Engineer: What is the target, and where does the binder sit?

Analyst: It is a transcriptional regulatory protein from a Bacteroidota two-component system, possibly just one domain. The site spans helices, neighbouring loops and a little strand, mixing aromatic and charged side chains. All structures and binding effects here are computed, not measured.

Engineer: The target sequence is: MQRKATDTVADSKQFEFKIGRFDLNSKLRFLKLDGGEPSKLSPKENELLRLLALHENDLMPRELALTKIWRDDNYFTSRSMDVYIAKLRKYLKPDPNVEILNIHGEGFRLVINNK

The starting design, a 94-residue minibinder, is: QRREEYLRKALAIFFKIMAEVAKTEEEREEYEEVSDEVSRYYKRVIDRDNGVEELFRVMWRAIMRFYRRYGMEFDERLREFREKFREIYREALQ

Predicted complex (target, then binder):
Amino acid sequence: MQRKATDTVADSKQFEFKIGRFDLNSKLRFLKLDGGEPSKLSPKENELLRLLALHENDLMPRELALTKIWRDDNYFTSRSMDVYIAKLRKYLKPDPNVEILNIHGEGFRLVINNK
Amino acid sequence: QRREEYLRKALAIFFKIMAEVAKTEEEREEYEEVSDEVSRYYKRVIDRDNGVEELFRVMWRAIMRFYRRYGMEFDERLREFREKFREIYREALQ
């Protein structure tokens, strides 16, 4: 029996996520903190956070995100994605139990610490 | 030669400006549209002899459209980008 890699995760039909104290509705592009007023994410902010959440506690490969969200993997799109990772870190900062880890040379990992 | 260095610096300034000035939902969405337009142009020109210079010009126009559309004032970041553009253009004329 073969085990599927993370590429099947990218084809998921899940659009709503609990990310620590945040609730993401990726169809509406709404991010709520503690059930409060939603902040609306841009299309790429939303798609990147959704992809990270789909890979929660696992590697989200850099090239997967670039290909799926930016539609191209080159120097320009790579620098663009780095900006979005920094933006998401800033948006998620109110919950210190939520982190986006840089997995050097490979991609990123969304970690939710429940302790 | 030094074109890769100029490209790296230009992109760093471009993304720094846009990350710092696009704050509202509307501004961030407009930024994505502008960035995608520049990305498509990048793909067409980057391997040409004057590709870096052309990319700088396109990025400058994109930033200026964004600034004009949202009523942003000319600032130090935009001045820095313009000066870097002039350096690259000057080198291309040698």
């Amino acid at each position: 029996m073969q085990r599927k890699a993370t590429d099947t995760v990218a084809d998921s039909k899940q659009f709503e996520f609990k990310i620590g104290r945040f609730d993401l509705n990726s169809k509406l592009r709404f991010l709520k903190l503690d059930g409060g007023e939603p902040s609306k994410l841009s299309p790429k902010e939303n798609e990147l956070l959704r992809l990270l959440a789909l890979h929660e506690n696992d590697l989200m490969p850099r090239e997967l995100a670039l290909t799926k969200i930016w539609r191209d993997d080159n120097y320009f799109t790579s620098r663009s994605m780095d900006v979005y990772i920094a933006k998401l870190r800033k948006y998620l900062k109110p919950d210190p139990n939520v982190e986006i880890l840089n997995i050097h040379g490979e991609g990123f990992r969304l970690v939710i610490n429940n302790k | 030669q030094r074109r890769e260095e100029y490209l790296r610096k230009a992109l760093a300034i471009f993304f720094k400006i846009m990350a710092e000035v696009a704050k509202t939902e509307e501004e961030r969405e407009e930024y994505e549209e502008v960035s995608d337009e520049v990305s498509r142009y990048y793909k067409r020109v980057i391997d040409r002899d004057n590709g870096v210079e052309e990319l700088f010009r396109v990025m400058w126009r994109a930033i200026m459209r964004f600034y004009r559309r949202y009523g942003m004032e000319f600032d130090e970041r935009l001045r820095e980008f313009r000066e870097k553009f002039r350096e690259i253009y000057r080198e291309a004329l040698q």

How do they meet?

Analyst: The binder's first helix lays Leu11 and Phe15 against the target surface around Phe76. Its second helix runs from target Arg29 and Lys40, past Lys44 and Tyr84, to Asp72 and Phe76.

Engineer: What does the binder mutation Arg28Gln do?

Analyst: Predicted affinity falls sharply. On the second helix, Arg28 forms a salt bridge with target Glu45 and hydrogen bonds to Tyr91 and the Lys40 backbone. Glutamine, shorter and neutral, trades these for a hydrogen bond to target Lys87. Arginine's reach and charge seem to outweigh any repulsion from that lysine.

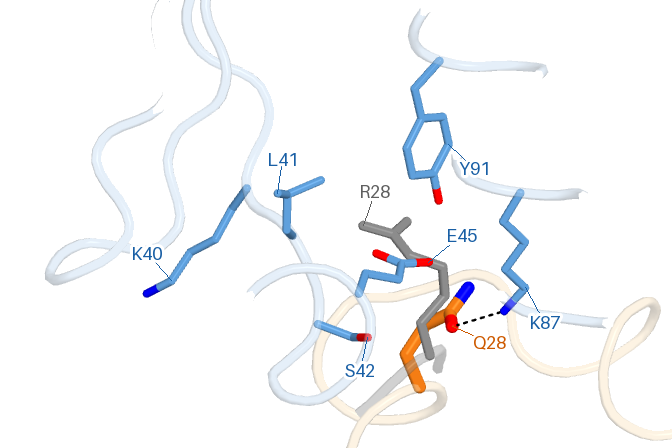
Arg28Gln near target Lys40, Glu45, Lys87 and Tyr91, with the old side chain gray, the new one orange and target residues blue. In every panel, a dashed line is a polar contact in that particular model; only those that persist from model to model count as bonds in the text.

Engineer: And Ser39Asn, farther along that helix?

Analyst: This mutant ranks higher and becomes the baseline. Serine only rests against target Phe76. Asparagine keeps that contact and adds hydrogen bonds to target Asp72 and Asn74, probably because its longer amide side chain can reach the loop.

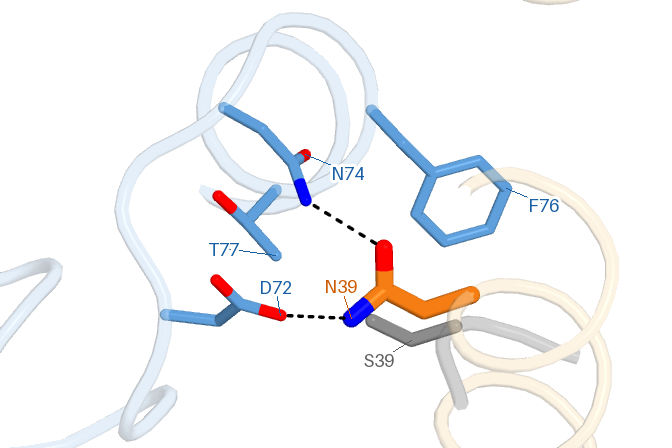
Ser39Asn beside target Asp72, Asn74 and Phe76.

Engineer: What about Phe15His, Glu25Val and Arg28Leu together?

Analyst: The mutant is expected to be a much weaker binder. Phe15 covers target Phe76, Arg79, Ser80 and Val83, whereas histidine meets only Phe76. Val25 gives up glutamate's contacts with target Arg29 and Lys40. Leu28 loses the target's Glu45 and Lys40, merely grazing Val83 and Tyr84. Packing and charge pairing both suffer, so no single mutation can be blamed.

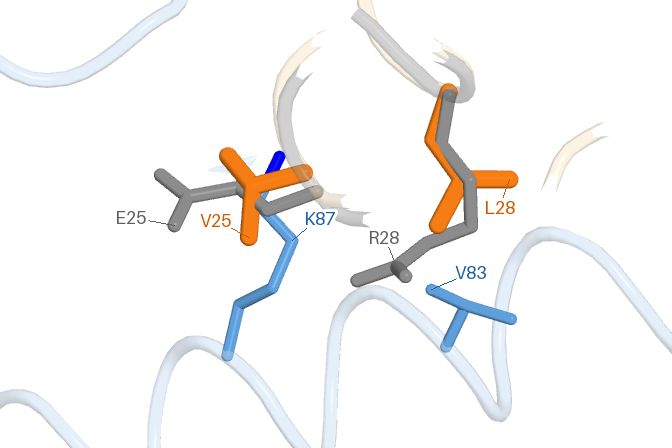
Arg28Leu and Glu25Val near target Val83 and Lys87, with the old binder laid onto the new pose.

Engineer: How does Phe15Trp fare alone?

Analyst: It ranks far lower. Tryptophan touches the same target residues as phenylalanine, while binder Asn39 loses its hydrogen bond to target Asp72. The bulkier ring may disturb how the helices sit, though the contacts hardly explain so large a drop.

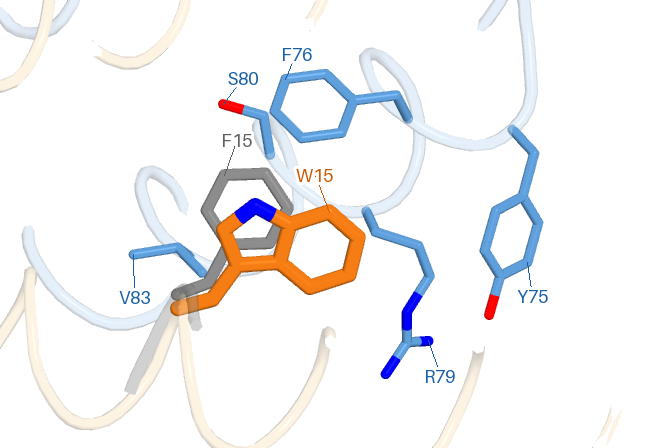
Phe15Trp against target Phe76, Arg79, Ser80 and Val83.

Engineer: What happens with Arg28Phe?

Analyst: Predicted affinity falls steeply. The ring lies against target Ser42, Glu45, Tyr84 and Lys87, but cannot reproduce arginine's salt bridge to Glu45 or hydrogen bond to the Lys40 backbone. The links from binder Glu25 to target Arg29 and binder Glu32 to target Tyr84 also loosen. Packing appears a poor substitute for polar bonds here.

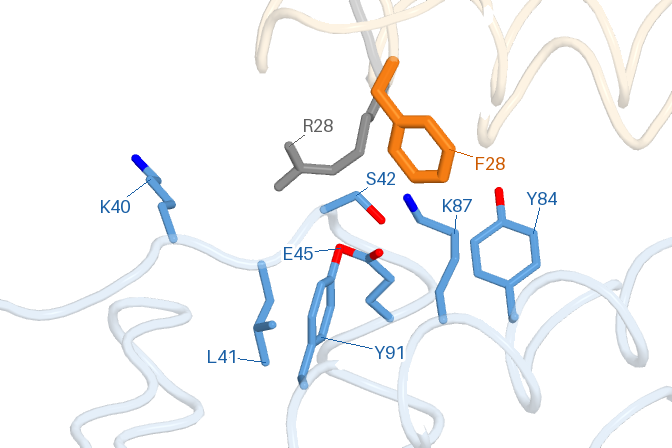
Arg28Phe among target Ser42, Glu45, Tyr84 and Lys87.

Engineer: And Phe14Trp, Phe15Leu and Glu32Asp in combination?

Analyst: Predicted affinity rises, and all three enter the baseline. On the first helix, Trp14 packs against target Phe76, which phenylalanine only brushed, and the smaller Leu15 keeps its predecessor's partners. On the second, Asp32 retains glutamate's hydrogen bonds to target Ser42, Tyr84 and the Lys44 backbone. Better cover of Phe76 or a less flexible acid could help, but this mutant cannot separate them.

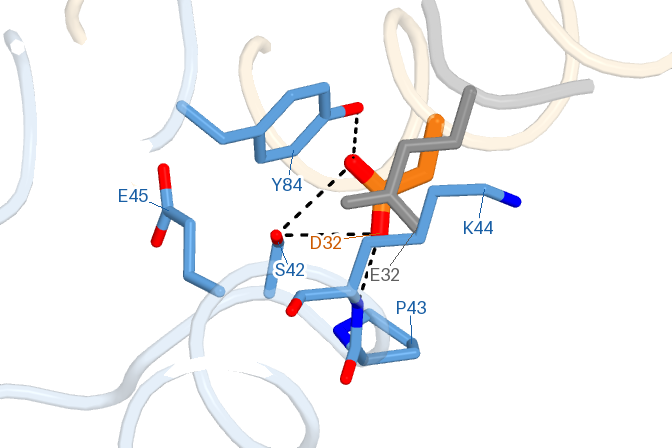
Glu32Asp beside target Ser42, Lys44 and Tyr84.

Engineer: What comes of Arg8Asn, Arg28Tyr and Glu29Leu?

Analyst: Together they rank far lower. Asn8 still touches target Tyr75, as arginine does. Tyr28 exchanges arginine's polar bonds for contact with target Lys87, and Leu29 has no lasting partner, whereas glutamate pairs with target Arg29 and touches Ser42 and Pro43. The lost salt bridges are a plausible cause.

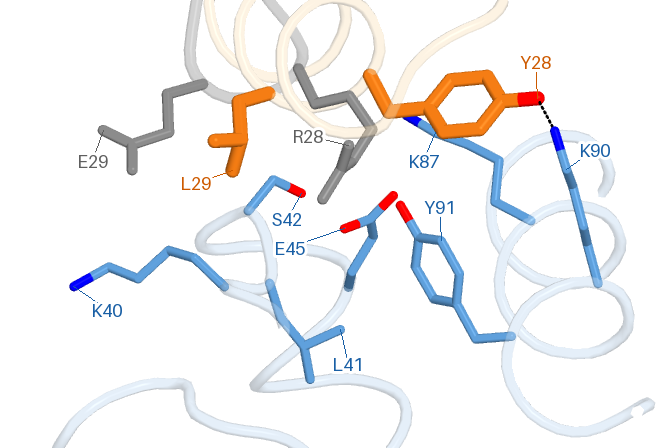
Arg28Tyr and Glu29Leu near target Lys40, Ser42, Glu45 and Lys87.

Engineer: How about Glu25Arg, Glu29Lys and Tyr42Arg?

Analyst: A much weaker binder is expected, and its placement is too uncertain to assign contacts. In the baseline, the glutamates face target Lys40 and Arg29, and Tyr42 lies on target Asn74 and Phe76. Reversing both charges beside basic residues probably causes repulsion, though losing the ring may also matter.

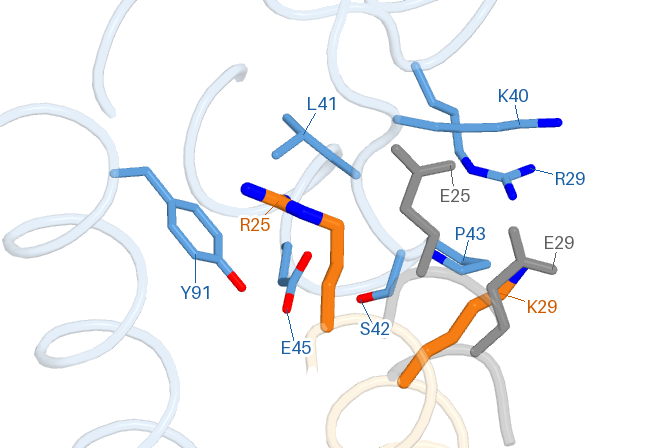
Glu29Lys and Glu25Arg near target Arg29 and Lys40, with the mutant laid onto the earlier design's pose.

Engineer: What does Arg28Trp do?

Analyst: It ranks far below the baseline. Tryptophan settles against target Val83, Tyr84 and Lys87, abandoning arginine's bonds to Lys40, Glu45 and Tyr91. Like the other replacements at this position, it lacks the long, positively charged side chain that seems to suit Glu45.

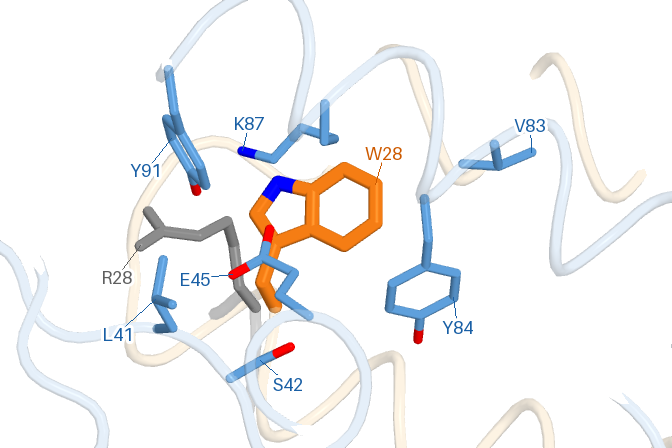
Arg28Trp near target Glu45, Val83, Tyr84 and Lys87.

Engineer: And Tyr31Met, on the second helix?

Analyst: This mutant is expected to be a stronger binder and is the new baseline. Both side chains pack on target Tyr84, and binder Leu15 loses touch with target Val83. Flexible methionine may fit the ring more comfortably, but the contacts do not show why it helps.

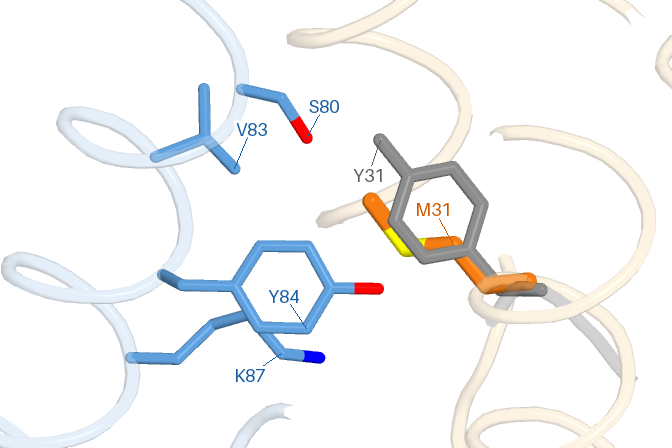
Tyr31Met beside target Val83 and Tyr84.

Engineer: What follows from Glu29Gln?

Analyst: A large fall in predicted affinity. Glutamine still touches target Pro43, but the salt bridge to target Arg29 becomes a hydrogen bond. Packing shifts too: binder Met18 gains target Ser80, Tyr84 and Lys87, while binder Leu15 leaves Phe76 and Ser80, and Met31 leaves Tyr84. The charge may help hold the whole binder in register.

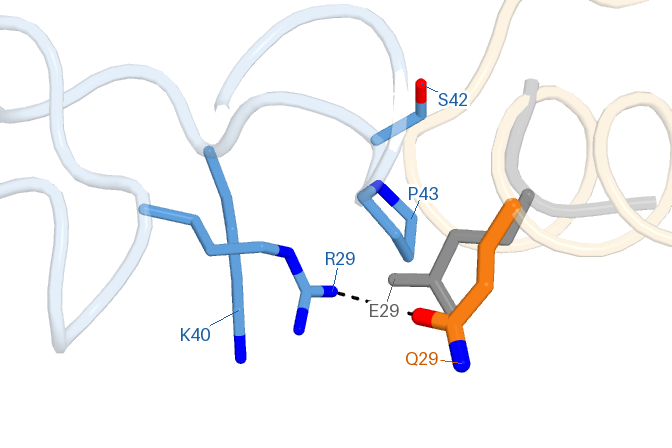
Glu29Gln near target Arg29, Ser42 and Pro43.

Engineer: What about Ala19Val, on the first helix?

Analyst: It ranks about level, so the baseline keeps alanine. Alanine scarcely reaches target Val83; valine packs on Val83 and Lys87, and binder Leu15 regains Val83. Extra contact at this spot apparently adds little.

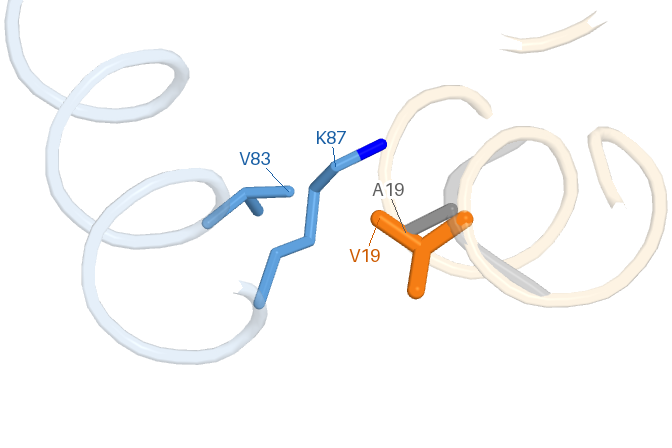
Ala19Val beside target Val83 and Lys87.

Engineer: And Leu11Val, Asp32Tyr and Lys43Leu together?

Analyst: The mutant ranks far lower, with no reliable placement on the target. It shortens the side chain lying on target Tyr75 and Phe76, puts a bulky ring where aspartate bonds to Ser42, Lys44 and Tyr84, and removes the positive charge paired with target Asp72. Any of these could contribute.

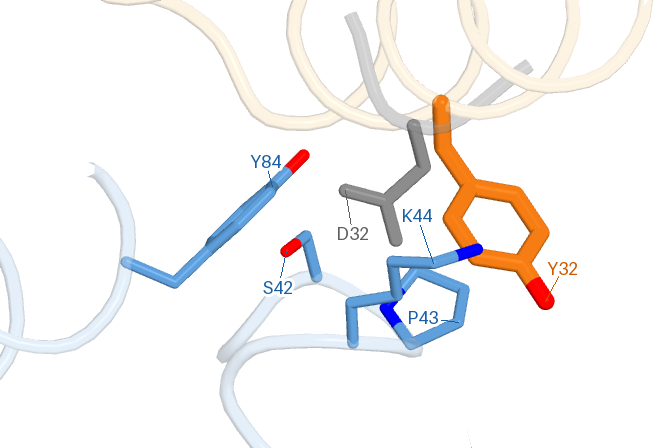
Asp32Tyr near target Ser42, Lys44 and Tyr84.

Engineer: What if Asp32Glu restores the original residue?

Analyst: Predicted affinity falls a long way. Glutamate keeps the same hydrogen bonds, but binder Leu15 and Ser35 lose target Phe76, and binder Glu25 loses its bond to the Lys40 backbone, despite small packing gains elsewhere. The extra methylene may shift the helix. This isolates a preference for aspartate, at least in the current baseline.

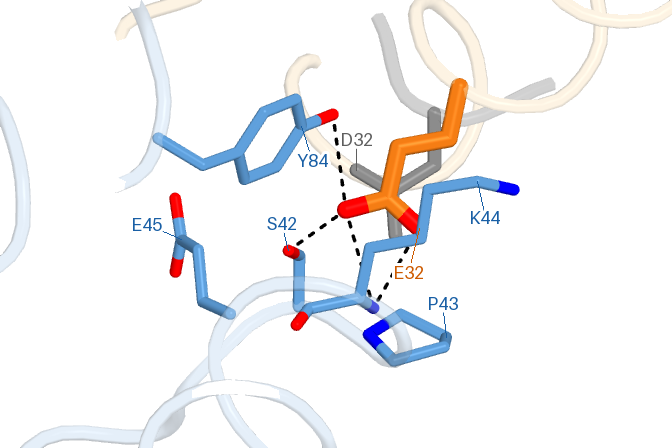
Asp32Glu beside target Ser42, Lys44 and Tyr84.

Engineer: How does Tyr42Lys do?

Analyst: It is expected to be a far weaker binder. Tyrosine covers target Asn74 and Phe76, while lysine touches only Phe76. A broad ring probably suits this surface better than a thin, charged chain.

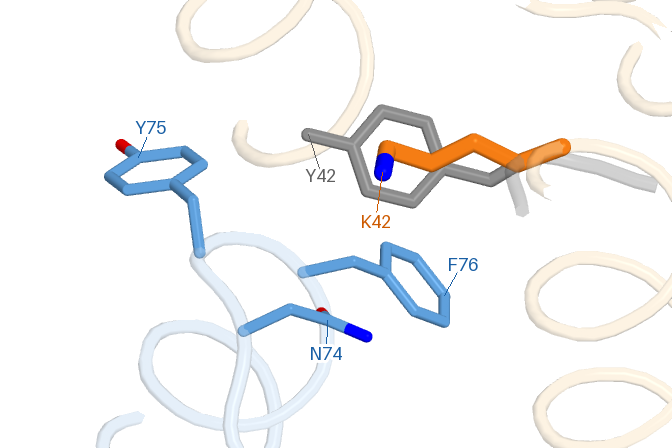
Tyr42Lys near target Asn74 and Phe76.

Engineer: What about Arg8Gln, Ser35Val and Asn39His?

Analyst: That combination ranks lower. Gln8 preserves the contacts with target Tyr75, and Val35 those with Phe76. His39 keeps the hydrogen bond to target Asn74, stays on Phe76 and adds Thr77, but only packs against Asp72 where asparagine hydrogen bonds. That lost bond may matter, although the other mutations could share the cost.

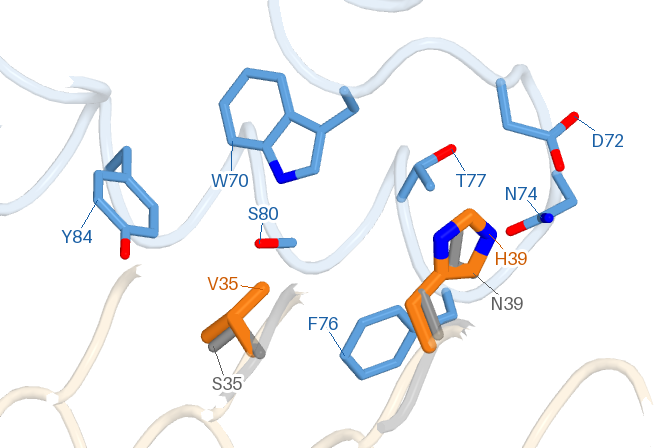
Asn39His and Ser35Val near target Asp72, Asn74, Phe76 and Thr77.

Engineer: And Arg8Lys?

Analyst: Predicted affinity is essentially unchanged, and arginine stays. Lysine still lies against target Tyr75, though a hydrogen bond involving the backbone disappears. That bond seems dispensable.

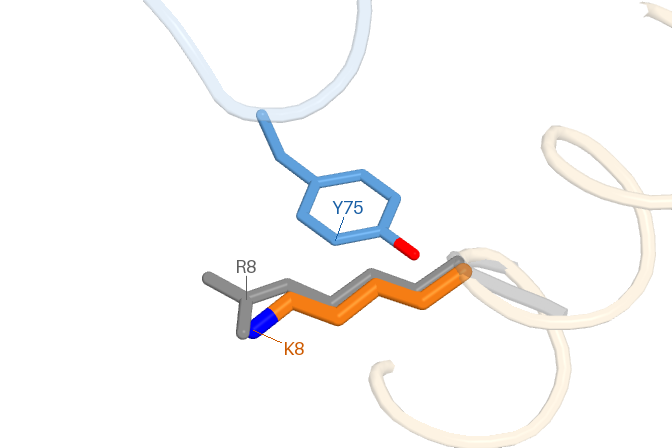
Arg8Lys beside target Tyr75.

Engineer: Which design comes out best overall?

Analyst: The one carrying Phe14Trp, Phe15Leu, Tyr31Met, Glu32Asp and Ser39Asn. It ranks far above the start, and its interface is predicted with confidence. Its sequence is: QRREEYLRKALAIWLKIMAEVAKTEEEREEMDEVSDEVNRYYKRVIDRDNGVEELFRVMWRAIMRFYRRYGMEFDERLREFREKFREIYREALQ

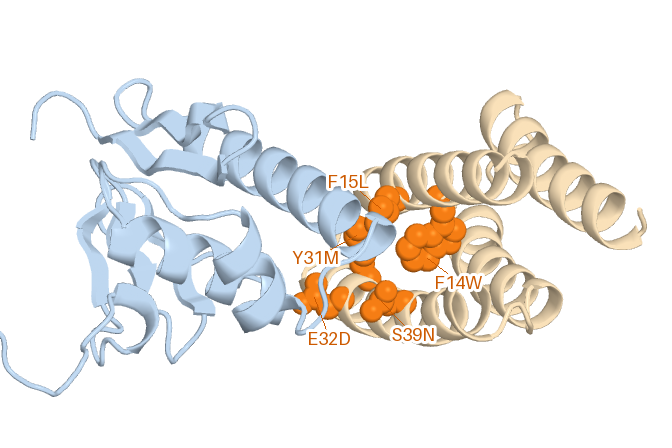
The whole final complex, with the target pale blue, the binder pale orange and side chains that differ from the start as orange spheres.

Engineer: So what does this target want from a binder?

Analyst: The predictions favor a polar network beside a well-fitted aromatic patch. For the network, they favor binder Arg28 reaching target Glu45 and the Lys40 backbone, binder Glu29 pairing with target Arg29, and a short acid, Asp32, bonding to target Ser42, Lys44 and Tyr84. Binder Met31 suits the neighbouring Tyr84.

Around target Phe76, they favor the ring of binder Tyr42 and the amide of Asn39, which also bonds to target Asp72 and Asn74. Binder Leu11, Trp14 and Leu15 add hydrophobic cover, while Asp36 and Lys43 pair with target Lys44 and Asp72, though their individual contributions are not isolated. Binder positions 8 and 19 tolerate the conservative changes tried alone.

The predictions argue against neutral or aromatic replacements for Arg28, removing the charge at 29, lengthening the acid at 32, tryptophan at 15 and lysine at 42. Added packing does not appear to make up for a lost salt bridge on this surface.